# Sequential mutation of a nanobody against an Actinomyces DUF6318 domain-containing protein

The target was a DUF6318 domain-containing protein from Actinomyces; the stretch modelled may be one domain of it. The binder was a nanobody (VHH), a single antibody domain that contacts its target mainly through three loops, CDR1 to CDR3. Residues were numbered sequentially along each chain.

Target sequence: MDEESARGATGSVQYFLELYRYAYMTGDTTELAAMSEDGCVFCNSVVDRVNQLHKDGGWAQKWDQTVTNVRYYDKLEGYDYSRIEATIDYGEMTSYSGGTWKATTVPPTEGQKIRFAIRYTNGRWMIREGEVLS

Starting nanobody sequence: QVQLVESGGGSVQAGGSLRLSCAASGSDIYVIIMGWYRQAPGKQRELVAAINSDRITTYADFVKGRFTISRDNAKNTVYLQMNSLKPEDTAVYYCKALLKLSRSSKEEYNYWGQGTQVTVSS

Predicted complex (target, then binder):
């Protein structure tokens, strides 16, 4: 994922999605934030939601997720970022409240589409922004 | 038919260590979360530590690195290693488990152990 190529960009988005799940499971947003640009609204909202879940000892159980399609779009003239459209299937997502262990369950979602704006900076791909296209 | 069997409690002097164990008995159960609560005389029962099936842990603030929770998924057993014990750690320690009666079941049940006394003398 450190290559300045479509393969490297695609690998970075897949890694970001793995860090997304990891952050919900553990409350550790360090690696997800490290590959996110400061102005990424999508990335910041994930950090905020994870922190909200974990502040009272809550967490998410590991859920199934599968990237079923990825399309890479190179930079357009005049732009410094590439785009990746990922299609993801999510299994049932269950989170537990701190202390009481009360479950909240979100049903499976198939074919969710997310567009990522990414750019290669200092030897790695950074997530500039994300948008759920649904 | 599920039982939580606790062991490892006892008396120690301040600064000492104890290791608590709790095993969930039952055929084909799936343990989602296991953990420890404690209750000192005149106080409410409070969470000490918990660990889920992926071994992600949660600790109460008062633990501050002194206790370590772990689990053996094959034995459905949780352990609490308690180091640097203080007199204020004196309490009855209860094992708690959230589990399913089979992996395919959607229903989740909470079970409690009988409690084990931990006494820390100064």
């Amino acid at each position: 994922m450190d290559e300045e190529s479509a393969r490297g960009a695609t690998g970075s988005v897949q890694y970001f999605l793995e860090l997304y799940r990891y952050a919900y499971m553990t409350g550790d947003t360090t690696e997800l934030a490290a590959m996110s640009e400061d102005g990424c609204v999508f990335c910041n909202s994930v950090v905020d939601r994870v922190n909200q879940l974990h502040k009272d000892g809550g967490w998410a159980q590991k859920w199934d997720q599968t990237v079923t399609n990825v399309r890479y779009y190179d930079k357009l003239e005049g732009y410094d970022y590439s785009r990746i459209e990922a299609t993801i299937d999510y299994g049932e997502m269950t989170s537990y409240s701190g202390g009481t262990w009360k479950a909240t369950t979100v049903p499976p979602t198939e074919g969710q589409k997310i567009r990522f704006a990414i750019r290669y900076t200092n030897g790695r791909w950074m997530i500039r922004e994300g948008e759920v296209l649904s | 038919q599920v039982q939580l069997v606790e062991s490892g409690g006892g008396s120690v002097q301040a600064g000492g260590s104890l290791r608590l164990s709790c095993a969930a008995s039952g055929s084909d159960i799936y343990v989602i979360i296991m953990g420890w609560y404690r209750q000192a005389p005149g106080k409410q029962r409070e969470l000490v530590a918990a660990i889920n099936s992926d071994r992600i842990t949660t600790y109460a603030d008062f633990v501050k690195g002194r206790f370590t929770i772990s689990r053996d998924n094959a034995k459905n057993t949780v352990y609490l290693q308690m180091n640097s014990l203080k007199p204020e750690d004196t309490a009855v320690y209860y094992c708690k488990a959230l589990l399913k009666l089979s992996r395919s079941s959607k229903e989740e049940y909470n079970y409690w152990g009988q409690g084990t006394q931990v006494t820390v003398s100064s």

The target site was centered on strand residues Trp59, Tyr96 and Trp101, with Met25, Thr26 and His54 in helices and Gly57, Gly58 and Gly99 in loops. It was therefore largely aromatic and nonpolar, with polar groups at its edges. In the starting model, binder Ile33 lay against target Trp59 and Trp101, while binder Leu98 covered Tyr96 and Trp101. Binder Tyr37 hydrogen-bonded to the backbone of Gly99, and Glu108 to Tyr96.

Both the complexes and the binding outcomes were computed, not measured in an experiment. Each candidate was compared with the template, the best design so far, and replaced it only if predicted to bind better.

1. Candidate 1 carried M34K + N52L. In the template, Met34 (CDR1) made only slight contact with target Trp101, whereas Asn52 (CDR2) lay against Trp59. The pair was predicted to be harmful, and the template was retained. No reliable complex was obtained, so the new contacts are unknown. One possible reason is that a charged lysine suited the nonpolar surroundings of Trp101 poorly, but the two effects cannot be separated.

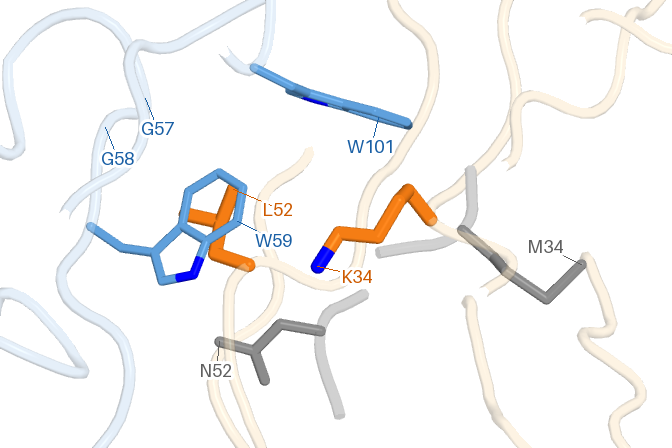
Close-up of N52L and M34K laid onto the template's pose, with the old side chains gray, the new ones orange, and target Gly57, Gly58, Trp59 and Trp101 blue. Dashes in these pictures mark polar contacts in a single prediction; the text follows the consensus of the predictions, so the two can differ.

2. Candidate 2 combined G35L + N52Q + D54E. Gly35 (CDR1) sat at the margin of target Trp101, Asn52 contacted Trp59, and Asp54 (CDR2) contacted Met25. Predicted affinity was lower, and the template stayed in place. The model did not settle on a dependable pose. The bulk that leucine added at position 35 may have been hard to accommodate, although any of the three mutations could have contributed.

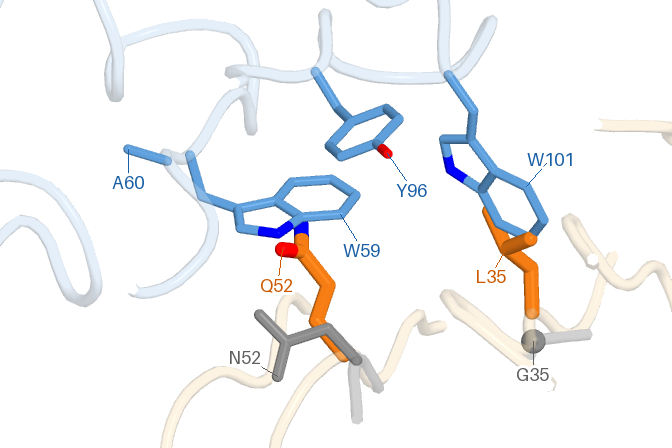
Close-up of N52Q and G35L laid onto the template's pose, with target Trp59, Ala60, Tyr96 and Trp101.

3. Candidate 3 tested I32L alone. Ile32 (CDR1) rested against target Tyr96. The mutation was computed to be unfavorable and was not carried forward. Isoleucine and leucine are similar in size and both nonpolar, and without a trustworthy model of the complex, the contacts offered no explanation.

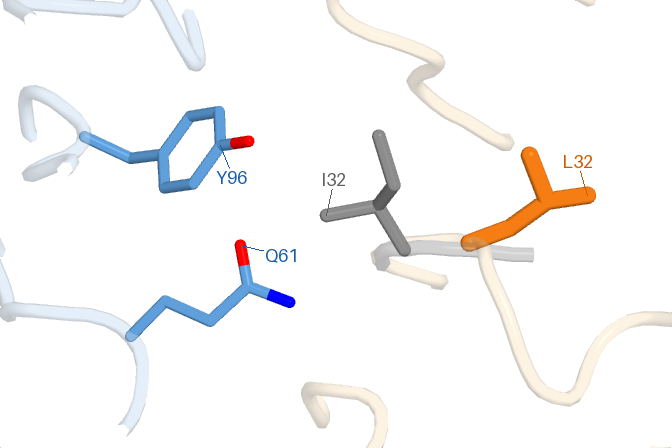
Close-up of I32L laid onto the template's pose, with target Gln61 and Tyr96.

4. Candidate 4 joined I56L + N110Y. Ile56 (CDR2) lay against target Thr26, and Asn110 (CDR3) only grazed Trp101. The pair was predicted to be helpful, and both mutations entered the template. Leu56 kept the Thr26 contact, while Tyr110 packed against Trp101 and hydrogen-bonded to the backbone of Thr100 and Trp101. The larger aromatic side chain probably suited the tryptophan better than asparagine did, but the share owed to each mutation was not isolated.

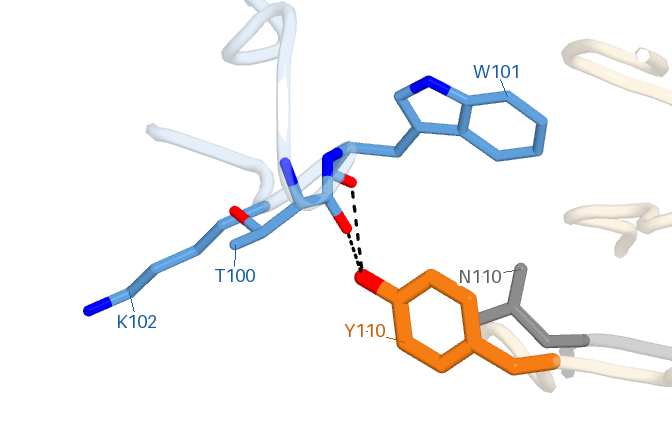
Close-up of N110Y, with target Thr100, Trp101 and Lys102.

5. Candidate 5 introduced I33N + L56H. Ile33 (CDR1) contacted target Trp59 and Trp101, and Leu56 contacted Thr26. Predicted affinity was lower, so the template was unchanged. The nanobody was modelled in a different position, where Asn33 hydrogen-bonded to target Glu131 and His56 had no stable contact. Replacing two nonpolar side chains with polar ones may have weakened the original placement.

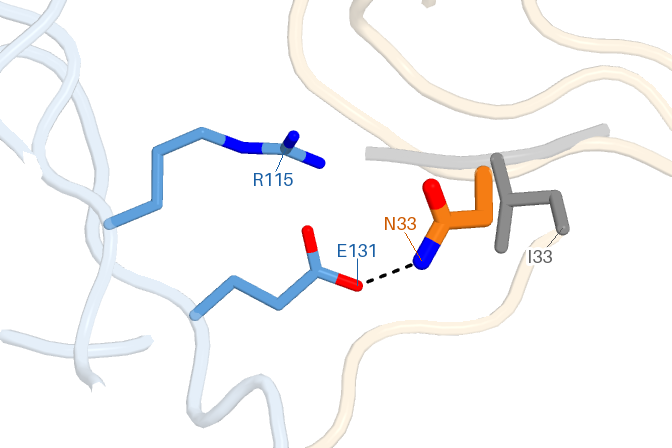
Close-up of I33N, with the old binder laid onto the new pose and target Arg115 and Glu131 drawn.

6. Candidate 6 changed one residue, L56S, at the position that contacted target Thr26. This was computed to be strongly unfavorable, and Leu56 was kept. The complex could not be modelled with confidence. Serine is smaller and more polar than leucine, so a loss of nonpolar contact is a plausible reason.

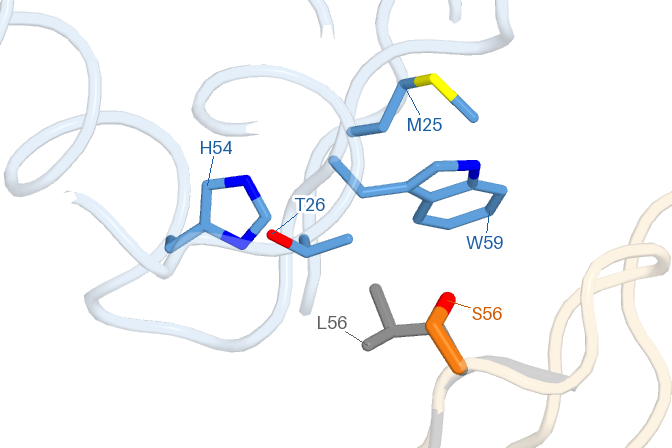
Close-up of L56S laid onto the template's pose, with target Met25, Thr26, His54 and Trp59.

7. Candidate 7 carried G35L by itself. Gly35 made marginal contact with target Trp101. The mutation was predicted to be very harmful, and glycine remained in the template. Again the pose was not dependable. Because leucine was tested alone here, the result strengthens the inference that added bulk at position 35 was poorly tolerated.

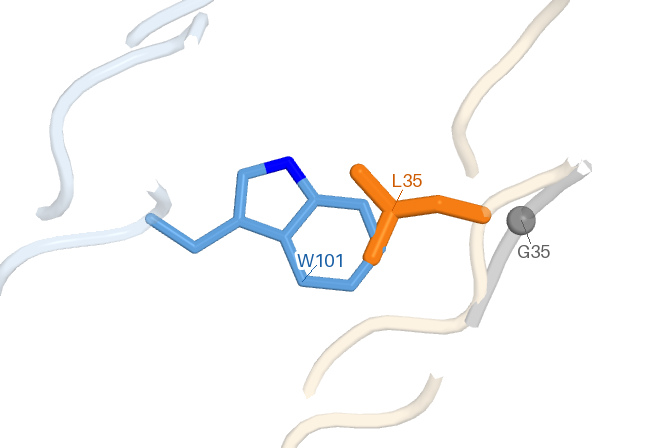
Close-up of G35L laid onto the template's pose, with target Trp101.

8. Candidate 8 carried T58K. Thr58 (CDR2) contacted target Gly57. Predicted affinity was higher, and Lys58 joined the template. The new side chain hydrogen-bonded to His54 and to the backbone of Gly58, and lay against Gly57 and Trp59. Elsewhere, Ile33 gained contact with Tyr96 and Asp54 gained a hydrogen bond to the backbone of Lys62, while Ile32 lost its contact with Trp59. The greater length of lysine likely let it reach more of the target than threonine could.

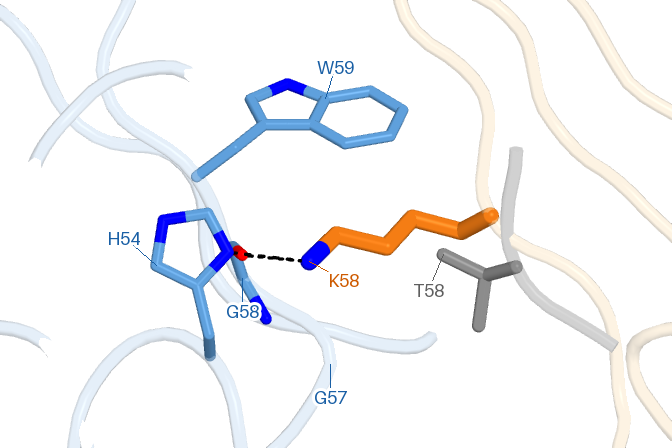
Close-up of T58K, with target His54, Gly57, Gly58 and Trp59.

9. Candidate 9 combined I32L + R103K + E108R. Ile32 contacted target Tyr96, Arg103 (CDR3) had no stable target contact, and Glu108 (CDR3) hydrogen-bonded to Tyr96. The set was computed to be favorable, and all three mutations were carried forward. Arg108 hydrogen-bonded to Thr94 and Tyr96 and packed on Ala103. Leu32 made only weak contact, Lys103 made none, and a hydrogen bond between binder Ser53 and target Gln61 disappeared. The longer arginine may have helped by reaching more residues, though it was not tested alone.

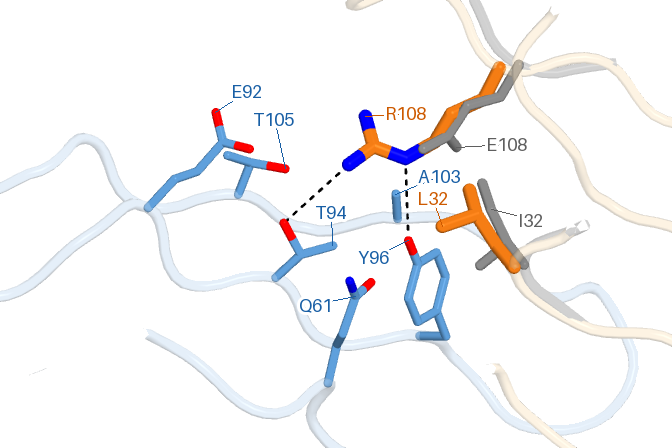
Close-up of E108R and I32L, with target Gln61, Glu92, Thr94, Tyr96, Ala103 and Thr105.

10. Candidate 10 brought together S53R + L98R + R108Y. Ser53 (CDR2) lay at the fringe of target Gln61, Leu98 (CDR3) packed against Tyr96 and Trp101, and Arg108 bridged Thr94, Tyr96 and Ala103. Predicted affinity was much lower, and none of the mutations was adopted. No credible pose emerged. Putting a charge in place of nonpolar Leu98 beside two aromatic residues is one likely problem, but the contributions remained entangled.

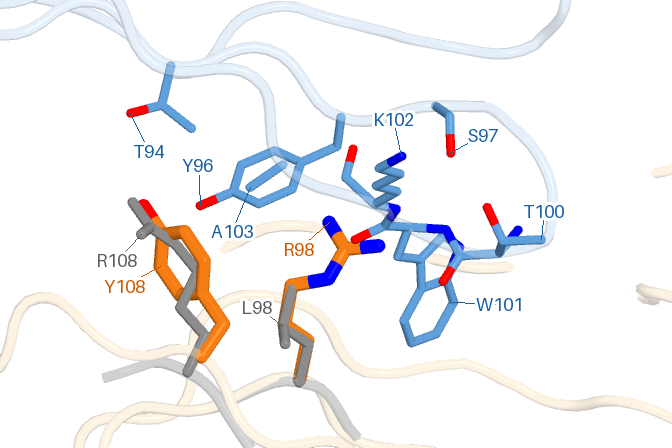
Close-up of L98R and R108Y laid onto the template's pose, with target Thr94, Tyr96, Ser97, Thr100, Trp101, Lys102 and Ala103.

11. Candidate 11 paired L32A + R108H. Leu32 lightly touched target Gln61 and Tyr96, and Arg108 contacted Thr94, Tyr96 and Ala103. The pair was predicted to be severely harmful, so the template was maintained. His108 kept the Tyr96 hydrogen bond and the Ala103 contact but lost Thr94, and binder Lys96 lost its hydrogen bond to the backbone of Gly99. The shorter reach of histidine may have contributed, as may the smaller alanine.

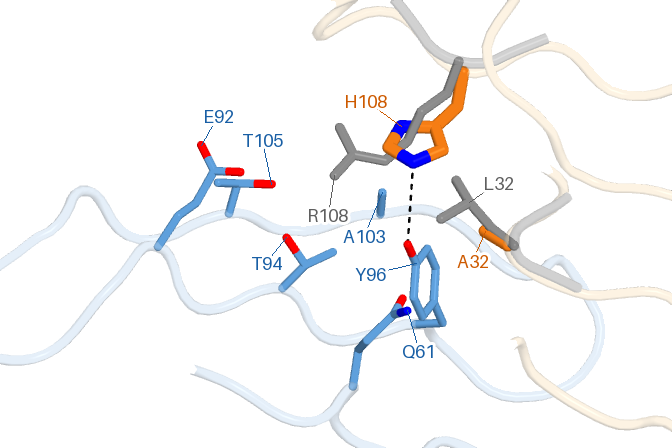
Close-up of R108H and L32A, with target Gln61, Glu92, Thr94, Tyr96, Ala103 and Thr105.

12. Candidate 12 contained I51P + Y110T. Ile51 (CDR2) brushed target Trp59, while Tyr110 packed on Trp101 and hydrogen-bonded to its backbone. The combination was computed to be highly unfavorable and was set aside. The modelled nanobody moved to another site, where Thr110 hydrogen-bonded to target Asn51 and Pro51 lay loosely near Val41 and Ser45. Loss of the aromatic ring at position 110 may have removed a useful anchor, but the role of proline could not be separated.

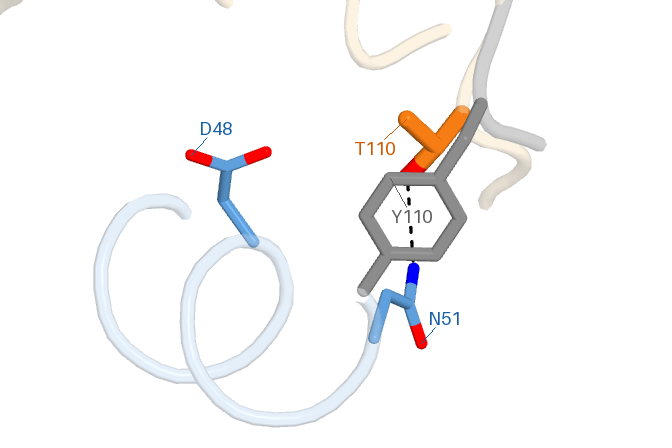
Close-up of Y110T, with the old binder laid onto the new pose and target Asp48 and Asn51 drawn.

13. Candidate 13 carried S53R alone. Ser53 was only peripherally in contact with target Gln61. Predicted affinity was much lower, and serine was retained. The binder shifted to a different pose in which Arg53 had no lasting target contact. A large charged side chain may not have fitted where small serine had sat.

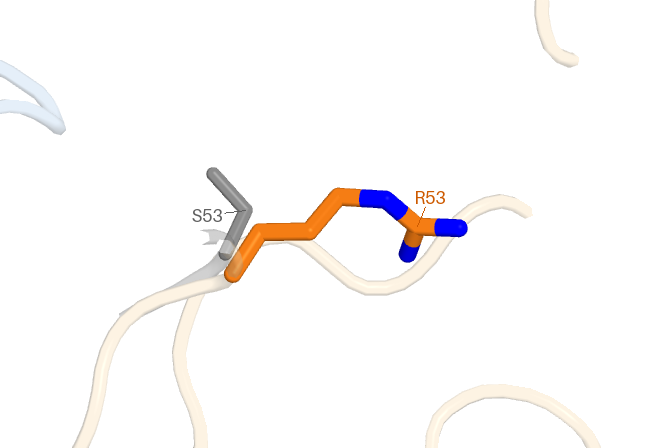
Close-up of S53R, with the old binder laid onto the new pose and no target residue close enough to be drawn.

14. Candidate 14 assembled I33L + K100R + Y110H. Ile33 contacted target Trp59, Tyr96 and Trp101, Lys100 (CDR3) had no stable contact, and Tyr110 held Trp101 by packing and a backbone hydrogen bond. The set was predicted to be harmful, and the template stood. Leu33 preserved all three contacts and Arg100 still made none. His110 packed on Trp101 without the hydrogen bond, and binder Tyr37 no longer packed there. That weaker hold on Trp101 could explain the outcome.

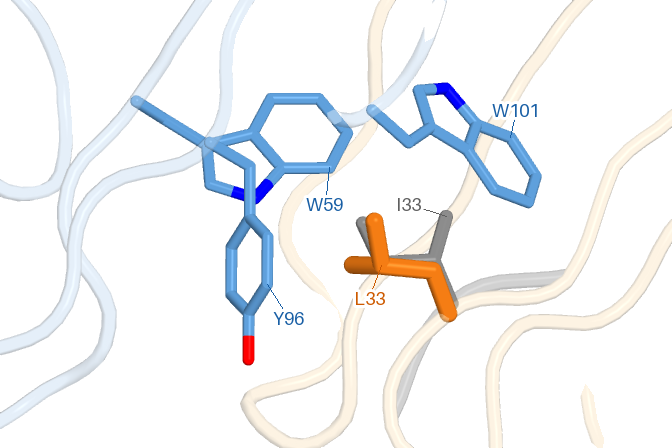
Close-up of I33L, with target Trp59, Tyr96 and Trp101.

15. Candidate 15 merged I33L + A50Y + Y110D. Ile33 touched the same three aromatic residues, Ala50 (CDR2) packed on target Trp101, and Tyr110 contacted Trp101 as before. This was computed to be strongly unfavorable, and the template was not altered. The complex was not predicted reliably. Bulky tyrosine in place of small alanine, or charged aspartate in place of an aromatic ring, could each have been responsible.

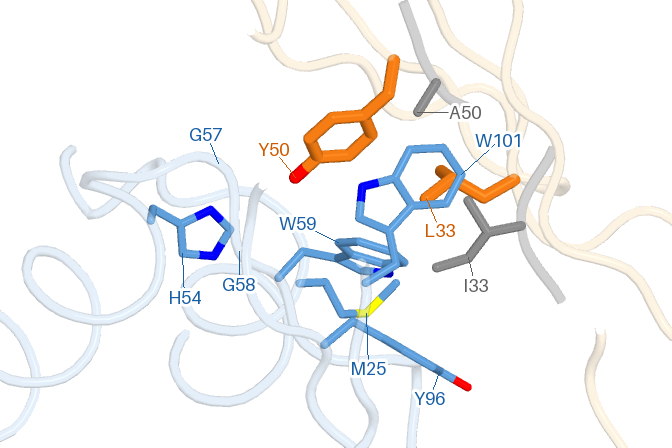
Close-up of I33L and A50Y, with target Met25, His54, Gly57, Gly58, Trp59, Tyr96 and Trp101.

16. Candidate 16 coupled D54W + L56Y. Asp54 contacted target Met25 and Lys62 and hydrogen-bonded to the Lys62 backbone; Leu56 contacted Met25 and Thr26. Predicted affinity was lower, and both original residues were kept. Trp54 gained contacts with Ala60 and Gln61 and a hydrogen bond to the Met25 backbone, but lost Lys62. Tyr56 kept only Thr26, and Lys96 lost its bond to Gly99. Removing a negative charge near Lys62 may have outweighed the added packing.

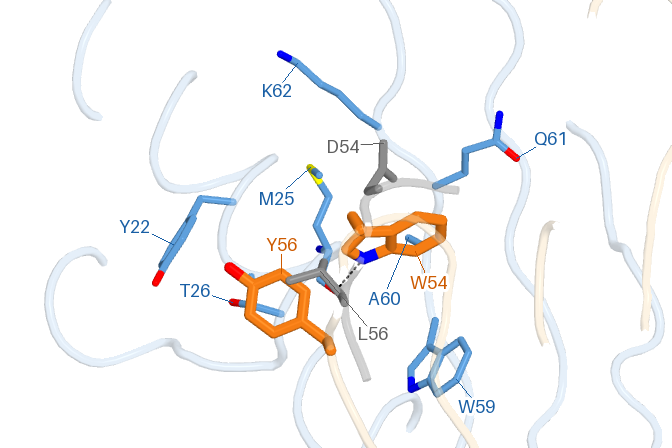
Close-up of D54W and L56Y, with target Tyr22, Met25, Thr26, Trp59, Ala60, Gln61 and Lys62.

17. Candidate 17 tested K58S. Lys58 hydrogen-bonded to target His54 and the Gly58 backbone and packed on Gly57 and Trp59. The mutation was predicted to be very harmful, so lysine was preserved. Ser58 retained only the Trp59 contact, and Lys96 lost its hydrogen bond to the Gly99 backbone. The short serine side chain probably could not replace lysine's reach.

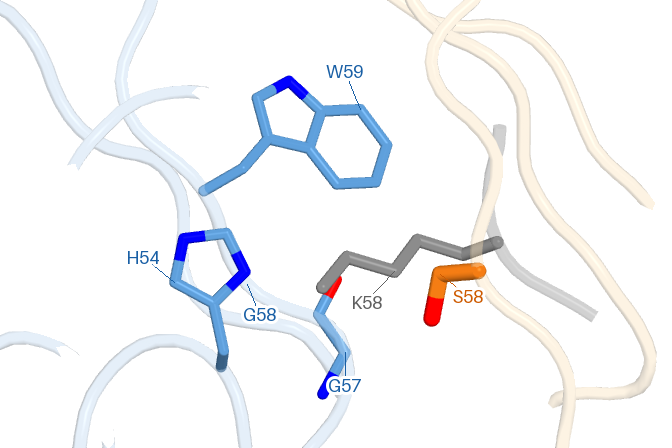
Close-up of K58S, with target His54, Gly57, Gly58 and Trp59.

18. Candidate 18 united N52S + L56Q + K58T. Asn52 packed on target Trp59, Leu56 on Met25 and Thr26, and Lys58 held His54, Gly57, Gly58 and Trp59. Predicted affinity was much lower, and the template was left as it was. No secure pose was found. Loss of the long lysine fits the result, but the other two mutations may also have mattered.

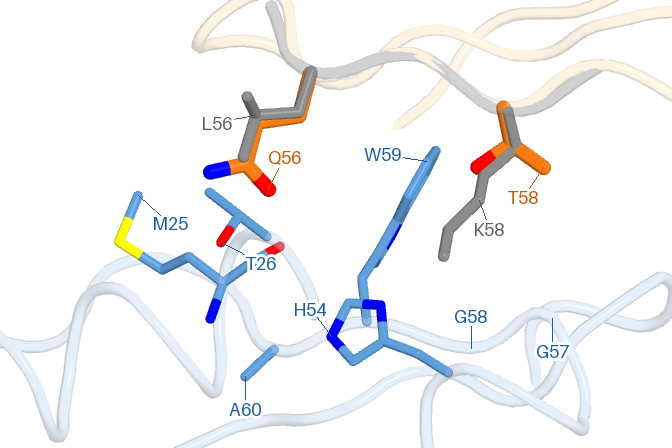
Close-up of K58T and L56Q laid onto the template's pose, with target Met25, Thr26, His54, Gly57, Gly58, Trp59 and Ala60.

The best design was therefore the template established by candidate 9. It carried I32L, I56L, T58K, R103K, E108R and N110Y, and its predicted affinity was much higher than that of the starting nanobody. Confidence in its modelled interface was moderate.

Best nanobody sequence: QVQLVESGGGSVQAGGSLRLSCAASGSDIYVLIMGWYRQAPGKQRELVAAINSDRLTKYADFVKGRFTISRDNAKNTVYLQMNSLKPEDTAVYYCKALLKLSKSSKERYYYWGQGTQVTVSS

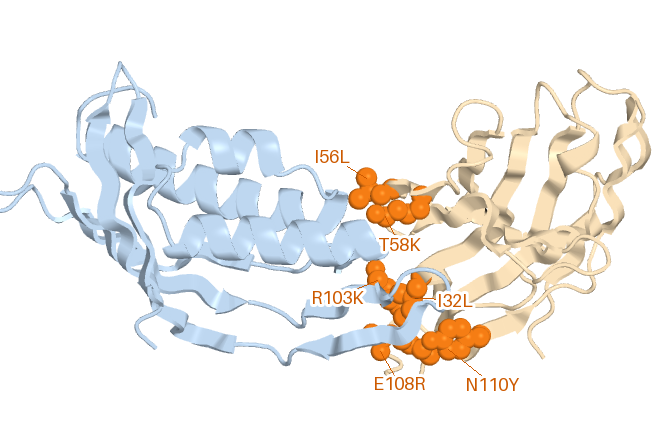
The whole final complex, with the target pale blue, the binder pale orange, and the side chains that differ from the start shown as orange spheres.

**What the target favored in a binder**

The predictions favored a nonpolar and aromatic center around target Trp59, Tyr96 and Trp101. Binder Ile33 and Leu98 served it with nonpolar side chains, and Tyr110 with an aromatic one. Threonine, histidine and aspartate at position 110 all accompanied losses, though always alongside other mutations. Small residues appeared to be needed nearby: G35L and S53R were each harmful alone, while A50Y was tested only in combination.

At the edge, position 58 gave the clearest lesson. Lysine was favored over threonine and serine in single changes, consistent with its reach to His54 and Gly58. Position 56 favored leucine over serine, and the polar or larger replacements tried there also failed, but in company. Asp54 beside Lys62 and Asn52 against Trp59 were best left in place, on similarly mixed evidence. Arginine at position 108 was part of a favorable set, and neither tyrosine nor histidine matched it in combination. Position 32 remained unresolved, since leucine was unfavorable alone in the starting design but acceptable within that later set.

Overall, the predictions favored keeping the nonpolar center, placing long, positively charged side chains at positions 58 and 108, and avoiding bulk at positions 35 and 53.